Researcher: The target is a viral structural protein from Alphaportoglobovirus: MQIPEENAKKFVTEIDKAPMQEKIAILKVYLQAKGVQLRDADAVFYTKFEHGKMLVQRFAFIYDNYAIMISLIGTKVVKGIIRLDQEGLKLINELFSHEEEEPNEKH

The starting nanobody, numbered sequentially along its chain, is: QVQLVESGGALVQPGGSLRLSCAASGFTSPISSMRWYRQAPGKEREWVAGMIRITGSTSYEDSVKGRFTISRDDARNTVYLQMNSLKPEDTAVYYCNVISRRIYWGQGTQVTVSS

Backbone model:
């Protein structure tokens, strides 16, 4: 089922603006409208970047031995499944690298 | 700094048992998942077992199901792999793997099952 492009753009914009927990909630509503349903994940990684003037927002939903990758390329939804073997975990680390090192952050 | 240190690897006879440990330290964010992988000579590293921290749910590769048990001690921040009924095909370097805000690996411990 398709939704109007204007409404799709609003979802993508609200996902971009929202804090992480709201991003996931809004994303799940958008995915359901696109016919995609996700169960609750134990961890979710997020990154975004621009290619040309198109916003790409990428999520990795982590489960036991697999992850579901959701990429929003503008308003287009691309879904992938990644086995969490050595190669898949390496890919997730590369795609969702963080600016700061997790260990030894001073507070 | 985050550190994962495996121990417990040894040479054992077929049918024997070993208990591997992975001591975790230096995490500033919650751990989501704790896992064991193994890499046999000339093969790619592959998933063996996993545990989801919050639910305690466990899962296993088919070839080890019923023989291996993953467990944890939250007070010591340590995950274990109890390996029973060991076979020569279980020979590998075993790696601890932790998913938190990032994905971390230990350096591995050698398990050799041979007569």

Modeller: All the structures and outcomes here are computed predictions, with no experimental testing behind them.

Researcher: What happens with S59D in the binder's CDR2 and S100T in CDR3? S59 grazes target D64, and S100 grazes target F45.

Modeller: The pair scores below the start, which remains the working design. No reliable pose emerges. A new carboxylate beside target D64 could be repelled, though the threonine may also contribute.

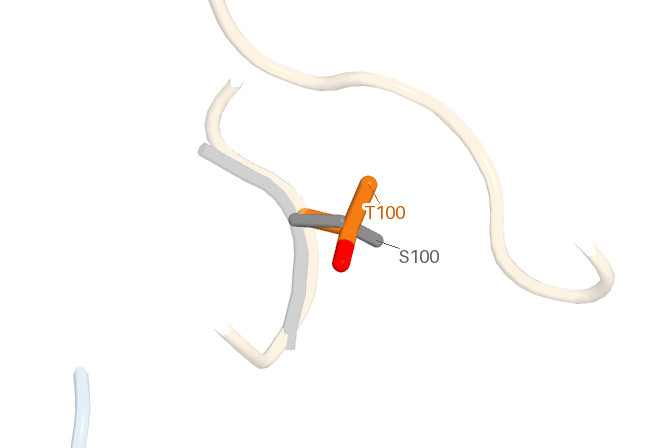
S100T is shown with no target residue near enough to draw; close-ups have old side chains in gray, new ones in orange and target residues in blue. In every panel, a dashed line is a polar contact in that particular model; the text follows the consensus of the predictions, so the two can differ.

Researcher: Next come I52V in CDR2, and I99L and I103F in CDR3. I52 lies against target D42 and D64, while I99 just reaches target F45, I62 and L89. I103 rests on target F45, L89, I92 and N93, with a backbone hydrogen bond to N93.

Modeller: This is predicted to bind far better and becomes the working design. The pose moves: V52 keeps target D42, L99 settles against F45, and F103 covers I62, L89 and I92 while retaining the backbone bond. Binder R35 gains a salt bridge to target D42. An aromatic ring and a reshaped aliphatic side chain plausibly fill this hydrophobic patch better, but the three changes share the credit.

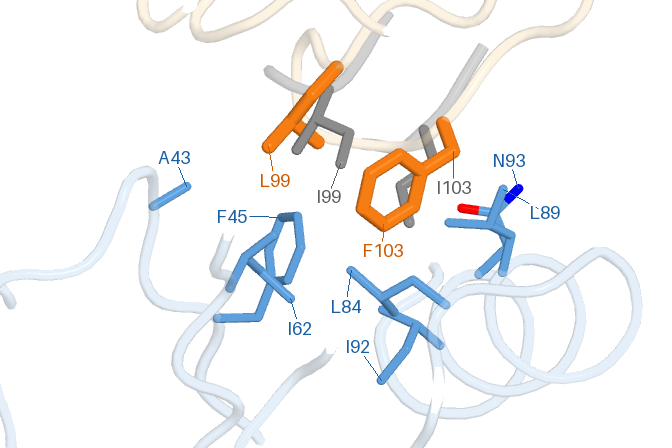
I103F and I99L appear with target F45, I62, L89, I92 and N93.

Researcher: What about S33G in CDR1 with L99F? S33 has no lasting contact, and L99 sits on target F45.

Modeller: That scores far below the working design. G33 hydrogen-bonds through its backbone to target D42, and F99 touches target A43 and F45, but the binder shifts and R35 loses its salt bridge. The larger ring or the more flexible backbone may disturb the fit.

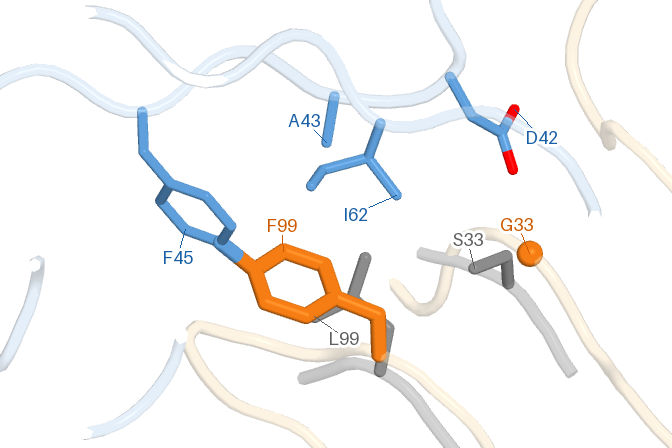
L99F and S33G are drawn beside target D42, A43, F45 and I62.

Researcher: And T55N in CDR2 with R101G in CDR3? T55 makes no stable contact, while R101 now forms a salt bridge with target E99.

Modeller: The variant is predicted to bind better, so both changes carry forward. N55 stays clear of the target and G101 only brushes target F45. The contacts don't explain the gain, though glycine might let CDR3 bend more comfortably.

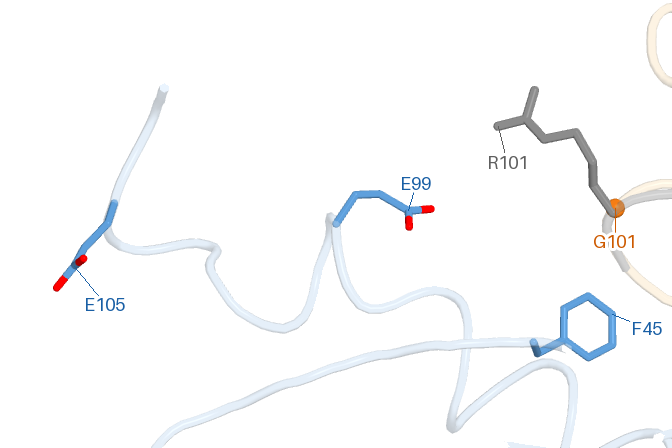
R101G is shown with target F45, E99 and E105.

Researcher: Now take R35I in CDR1, with G101T and R102L. R35 pairs with target D42 and hydrogen-bonds to the backbone of target Y63 and D64. G101 skims target F45, and R102 leans on target N93.

Modeller: Predicted binding is far worse, with no dependable pose. Isoleucine cannot make any of R35's side-chain polar bonds, a likely cost, although CDR3 changes too.

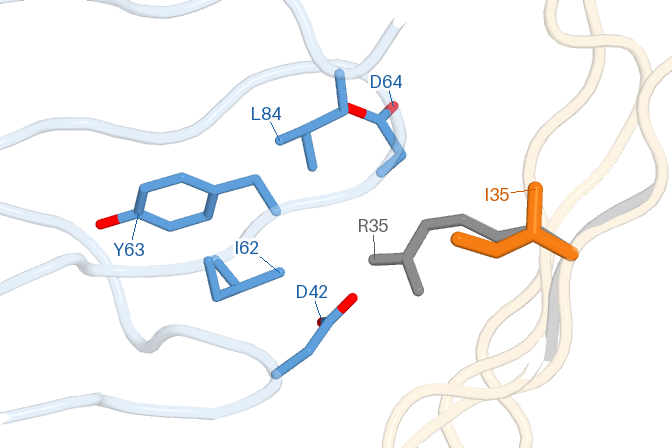
R35I is overlaid on the earlier pose, near target D42, Y63 and D64.

Researcher: How do G101V and F103L fare? G101 is at the edge of target F45, while F103 contacts target I62, L89, I92 and N93.

Modeller: They score far below the working design, and the placement is uncertain. Leucine may cover the patch less fully than the ring, or valine may restrict the loop.

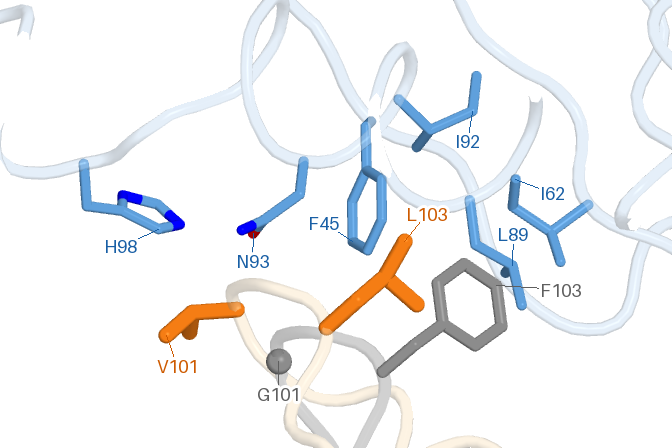
F103L and G101V appear with target F45, I62, L89, I92 and N93.

Researcher: Suppose we take R35E and L99E. R35 bonds to target D42, Y63 and D64, and L99 presses on target F45 and I62.

Modeller: The pair is predicted to bind far worse and finds no convincing pose. Probably one glutamate faces an already acidic surface, while the other puts a charge against hydrophobic side chains.

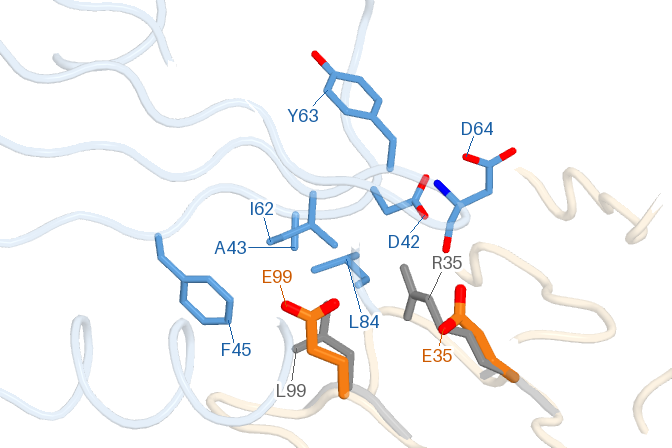
R35E and L99E are laid onto the earlier pose, with target D42, F45, I62 and D64.

Researcher: What of R35V, G101N and R102L? These replace the arginine bonded to target D42, Y63 and D64, the glycine near target F45 and the arginine on target N93.

Modeller: This set also scores far below the working design, without a trustworthy pose. Valine, like isoleucine, offers no side-chain hydrogen bond donor at 35, but the CDR3 changes again blur the cause.

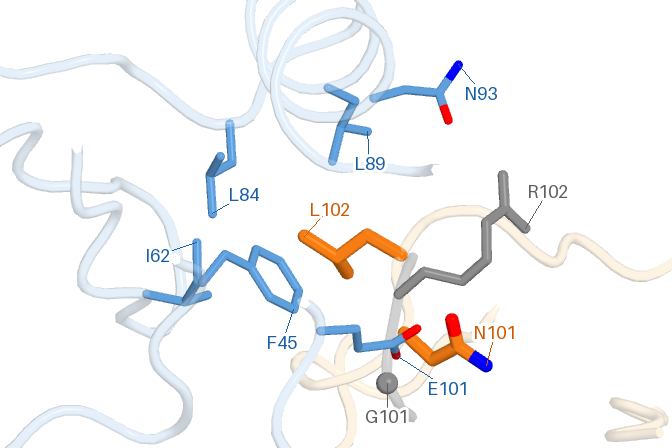
R102L and G101N are shown with target F45, L89, N93 and E101.

Researcher: Then S33M with G101N? S33 has no regular partner, and G101 lightly touches target F45.

Modeller: The prediction is much worse binding and no settled pose. Every replacement of G101 so far accompanies a large drop, which hints that the loop favors glycine, but methionine could be responsible here.

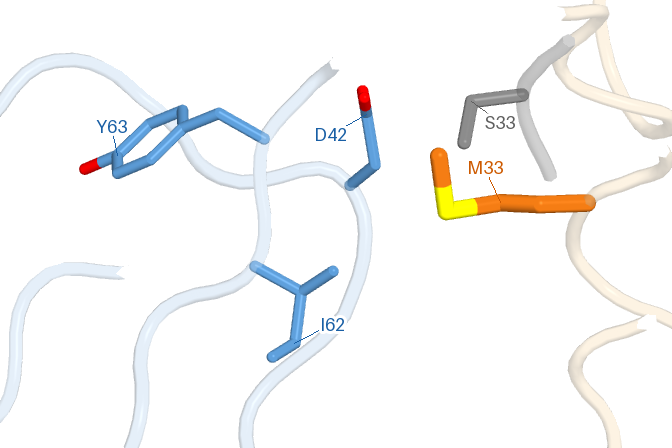
S33M is drawn with target D42, I62 and Y63.

Researcher: In CDR2, what do R53I and I54S do? Neither original residue consistently touches the target.

Modeller: They score about level with the working design and are not kept. The replacements make no lasting contact either, which probably explains the tolerance.

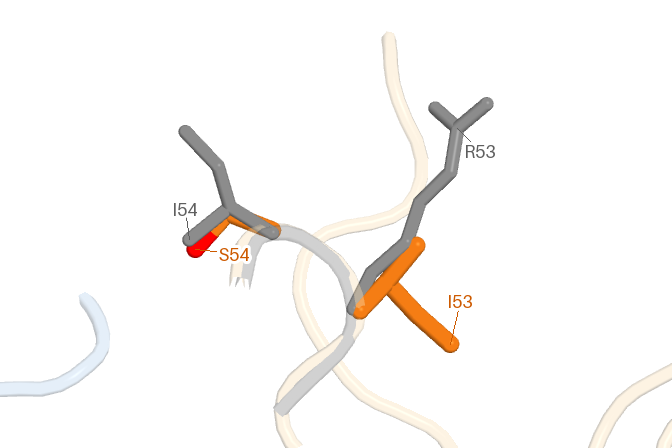
I54S and R53I are shown with the old binder laid onto the new pose and no target residue near enough to draw.

Researcher: Consider S32A in CDR1 with L99A. S32 brushes target D42 and A43, and L99 rests on target F45 and I62.

Modeller: These are predicted to bind far worse. A32 still grazes target D42 and A99 reaches both of leucine's partners, but the pose shifts. Binder R35 loses its salt bridge, and framework W47 and W105 leave target D64 and Q86. Alanine may be too small at 99 to hold the same seating.

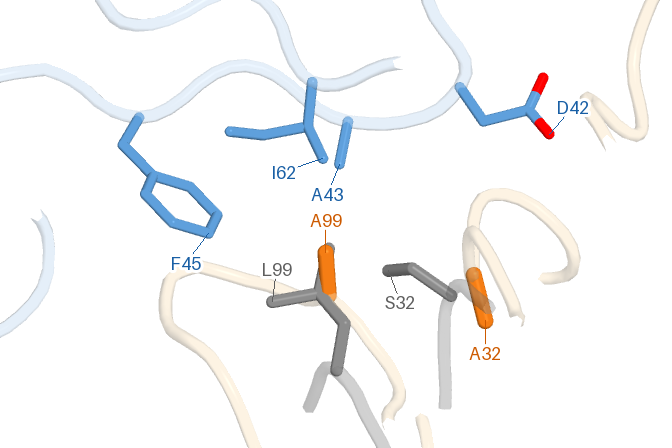
L99A and S32A appear beside target D42, A43, F45 and I62.

Researcher: How about S59D, R102Y and F103L? S59 now lies against target D64, R102 against target N93, and F103 against target I62, L89, I92 and N93.

Modeller: The trio lands far below the working design, with no credible pose. It repeats two suspects, an acid beside target D64 and the loss of the ring at 103, so it says little about tyrosine.

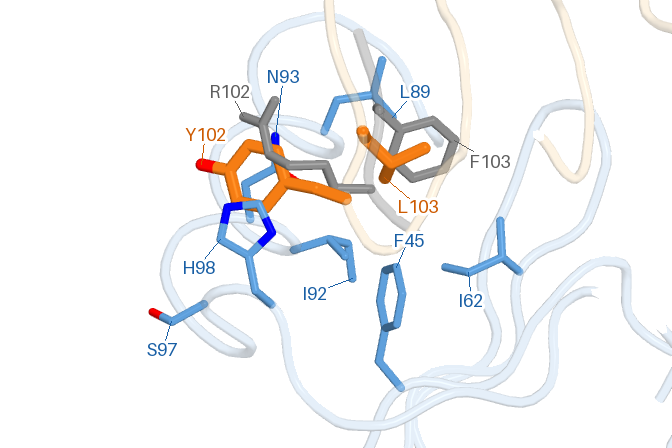
F103L and R102Y are drawn with target I62, L89, I92 and N93.

Researcher: And S32D with L99V? S32 is just within reach of target D42 and A43, while L99 contacts target F45 and I62.

Modeller: Predicted binding is about the same, and the working design stands. D32 meets target A43, V99 keeps F45, and binder F103 now reaches F45 too. That extra packing may make up for the smaller side chain at 99.

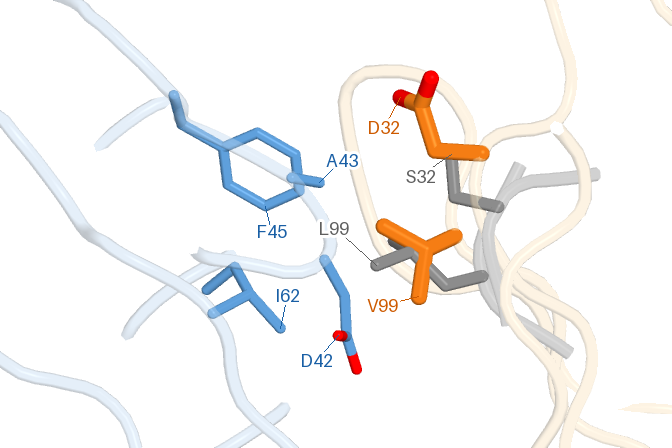
L99V and S32D are shown with target D42, A43, F45 and I62.

Researcher: What follows from G56S in CDR2 and L99I? G56 has no stable contact, and L99 sits against target F45 and I62.

Modeller: The variant scores far below the working design. S56 remains free and I99 keeps only target F45. The pose shifts, breaking binder R35's salt bridge and pulling framework R45 and W105 off target Q86. Since valine seems tolerated at 99, branching alone is an unlikely explanation; isoleucine's exact shape or the loss of glycine at 56 may matter.

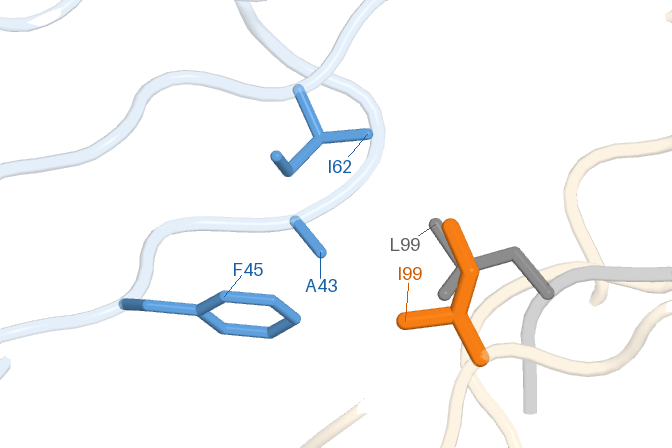
L99I appears with target A43, F45 and I62.

Researcher: What if G101S accompanies F103L? G101 borders target F45, and F103 spans target I62, L89, I92 and N93.

Modeller: That is predicted to bind much worse, again with no reliable placement. All three variants with L103 behave this way, suggesting leucine suits the site poorly, though it is never tried alone.

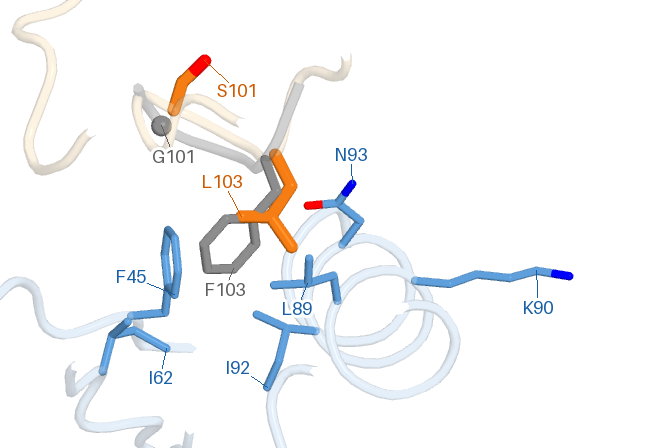
F103L and G101S are overlaid on the earlier pose, with target F45, I62, L89 and I92.

Researcher: Next are S33L in CDR1 and S57R in CDR2. Neither serine has a steady partner on the target.

Modeller: Together they score far above the working design and replace it. L33 lies against target D42, and R57 forms salt bridges with target D42 and D64. In the shifted pose, binder S59 hydrogen-bonds to target D64 and F103 gains target F45, while losing its packing on N93. R35 gives up its salt bridge but keeps its bonds to the target backbone. An arginine spanning both acids is a plausible source of the gain, though leucine's share can't be separated.

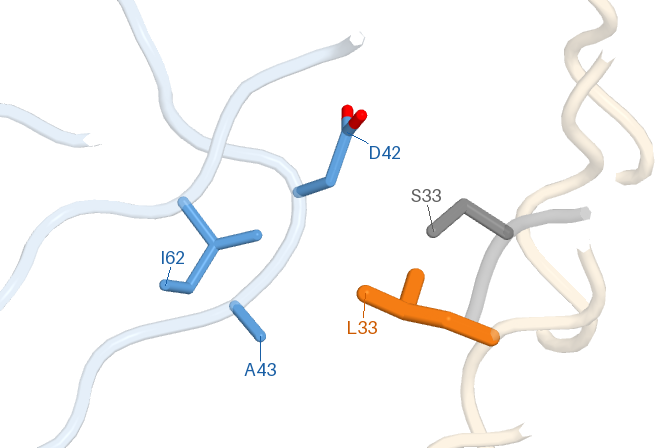
S33L is drawn with target D42, A43 and I62.

Researcher: How do S29F and S32D in CDR1 do with I54S? None of these positions holds a contact in the current pose.

Modeller: They score roughly the same as the working design, which is retained. The new residues form no lasting contacts either, so these positions seem to matter little here.

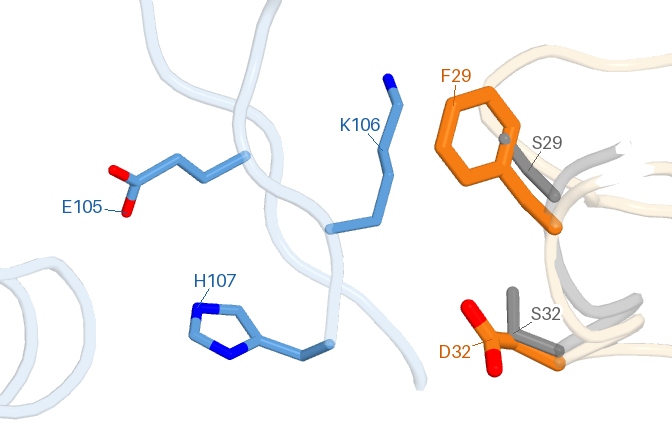
S32D and S29F appear with target E105, K106 and H107.

Researcher: And R35N with R102P? R35 hydrogen-bonds to the backbone of target Y63 and D64, and R102 rests on target N93.

Modeller: Binding is predicted to be far worse, and no clear pose forms. Asparagine may be too short to reach the target backbone, and proline may distort CDR3 right beside F103.

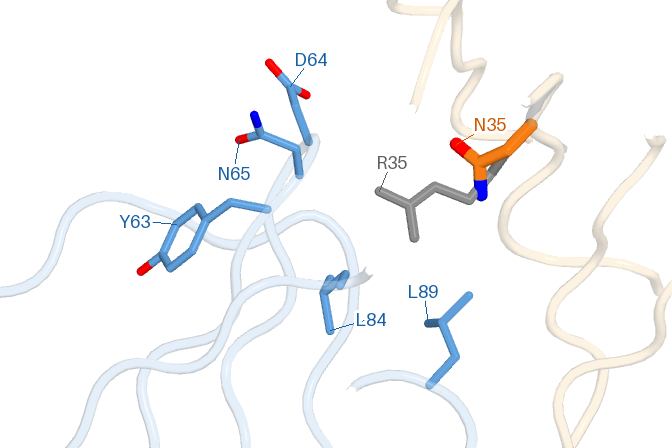
R35N is laid onto the earlier pose, near target Y63, D64 and N65.

Researcher: Which design comes out best overall?

Modeller: The one carrying S33L, I52V, T55N, S57R, I99L, R101G and I103F. It is predicted to bind far better than the start, with a confidently modelled interface. Its sequence is: QVQLVESGGALVQPGGSLRLSCAASGFTSPISLMRWYRQAPGKEREWVAGMVRINGRTSYEDSVKGRFTISRDDARNTVYLQMNSLKPEDTAVYYCNVLSGRFYWGQGTQVTVSS

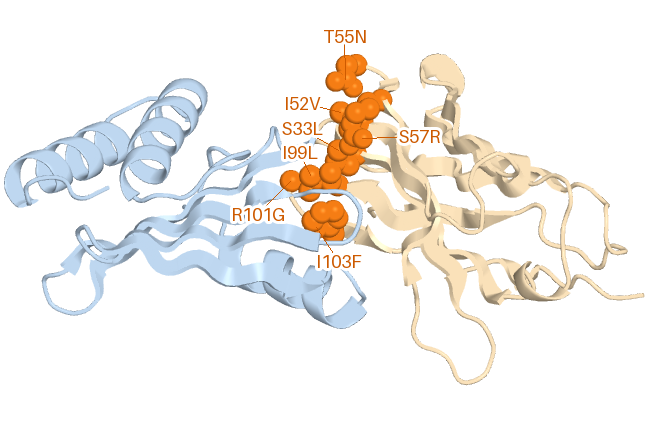
The whole final complex shows the target in pale blue, the binder in pale orange and side chains that differ from the start as orange spheres.

Researcher: So what does this target want from a binder?

Modeller: The predictions favor hydrophobic packing on target F45, L89 and I92, with phenylalanine at binder 103 and a medium aliphatic residue at 99, leucine or perhaps valine. The backbone at 103 bonds to target N93, with binder R102 alongside.

Around target D42 and D64, they favor positive charge and hydrogen bond donors: R57 for both acids, S59 for D64, and R35 for the backbone of Y63 and D64. Binder L33 and V52 pack against D42.

The framework contributes too, though no round varies it. Binder Y37 bonds to the backbone of target L84, W47 covers D64 and N65, R45 and W105 meet Q86, and E44 pairs with R83.

The predictions argue against acids at binder 35, 59 or 99, very small or aromatic residues at 99, leucine at 103, and replacing R35, G101 or R102. Positions 29, 32, 53 and 54 look more forgiving. Every round combines changes, so each single-position preference remains an inference.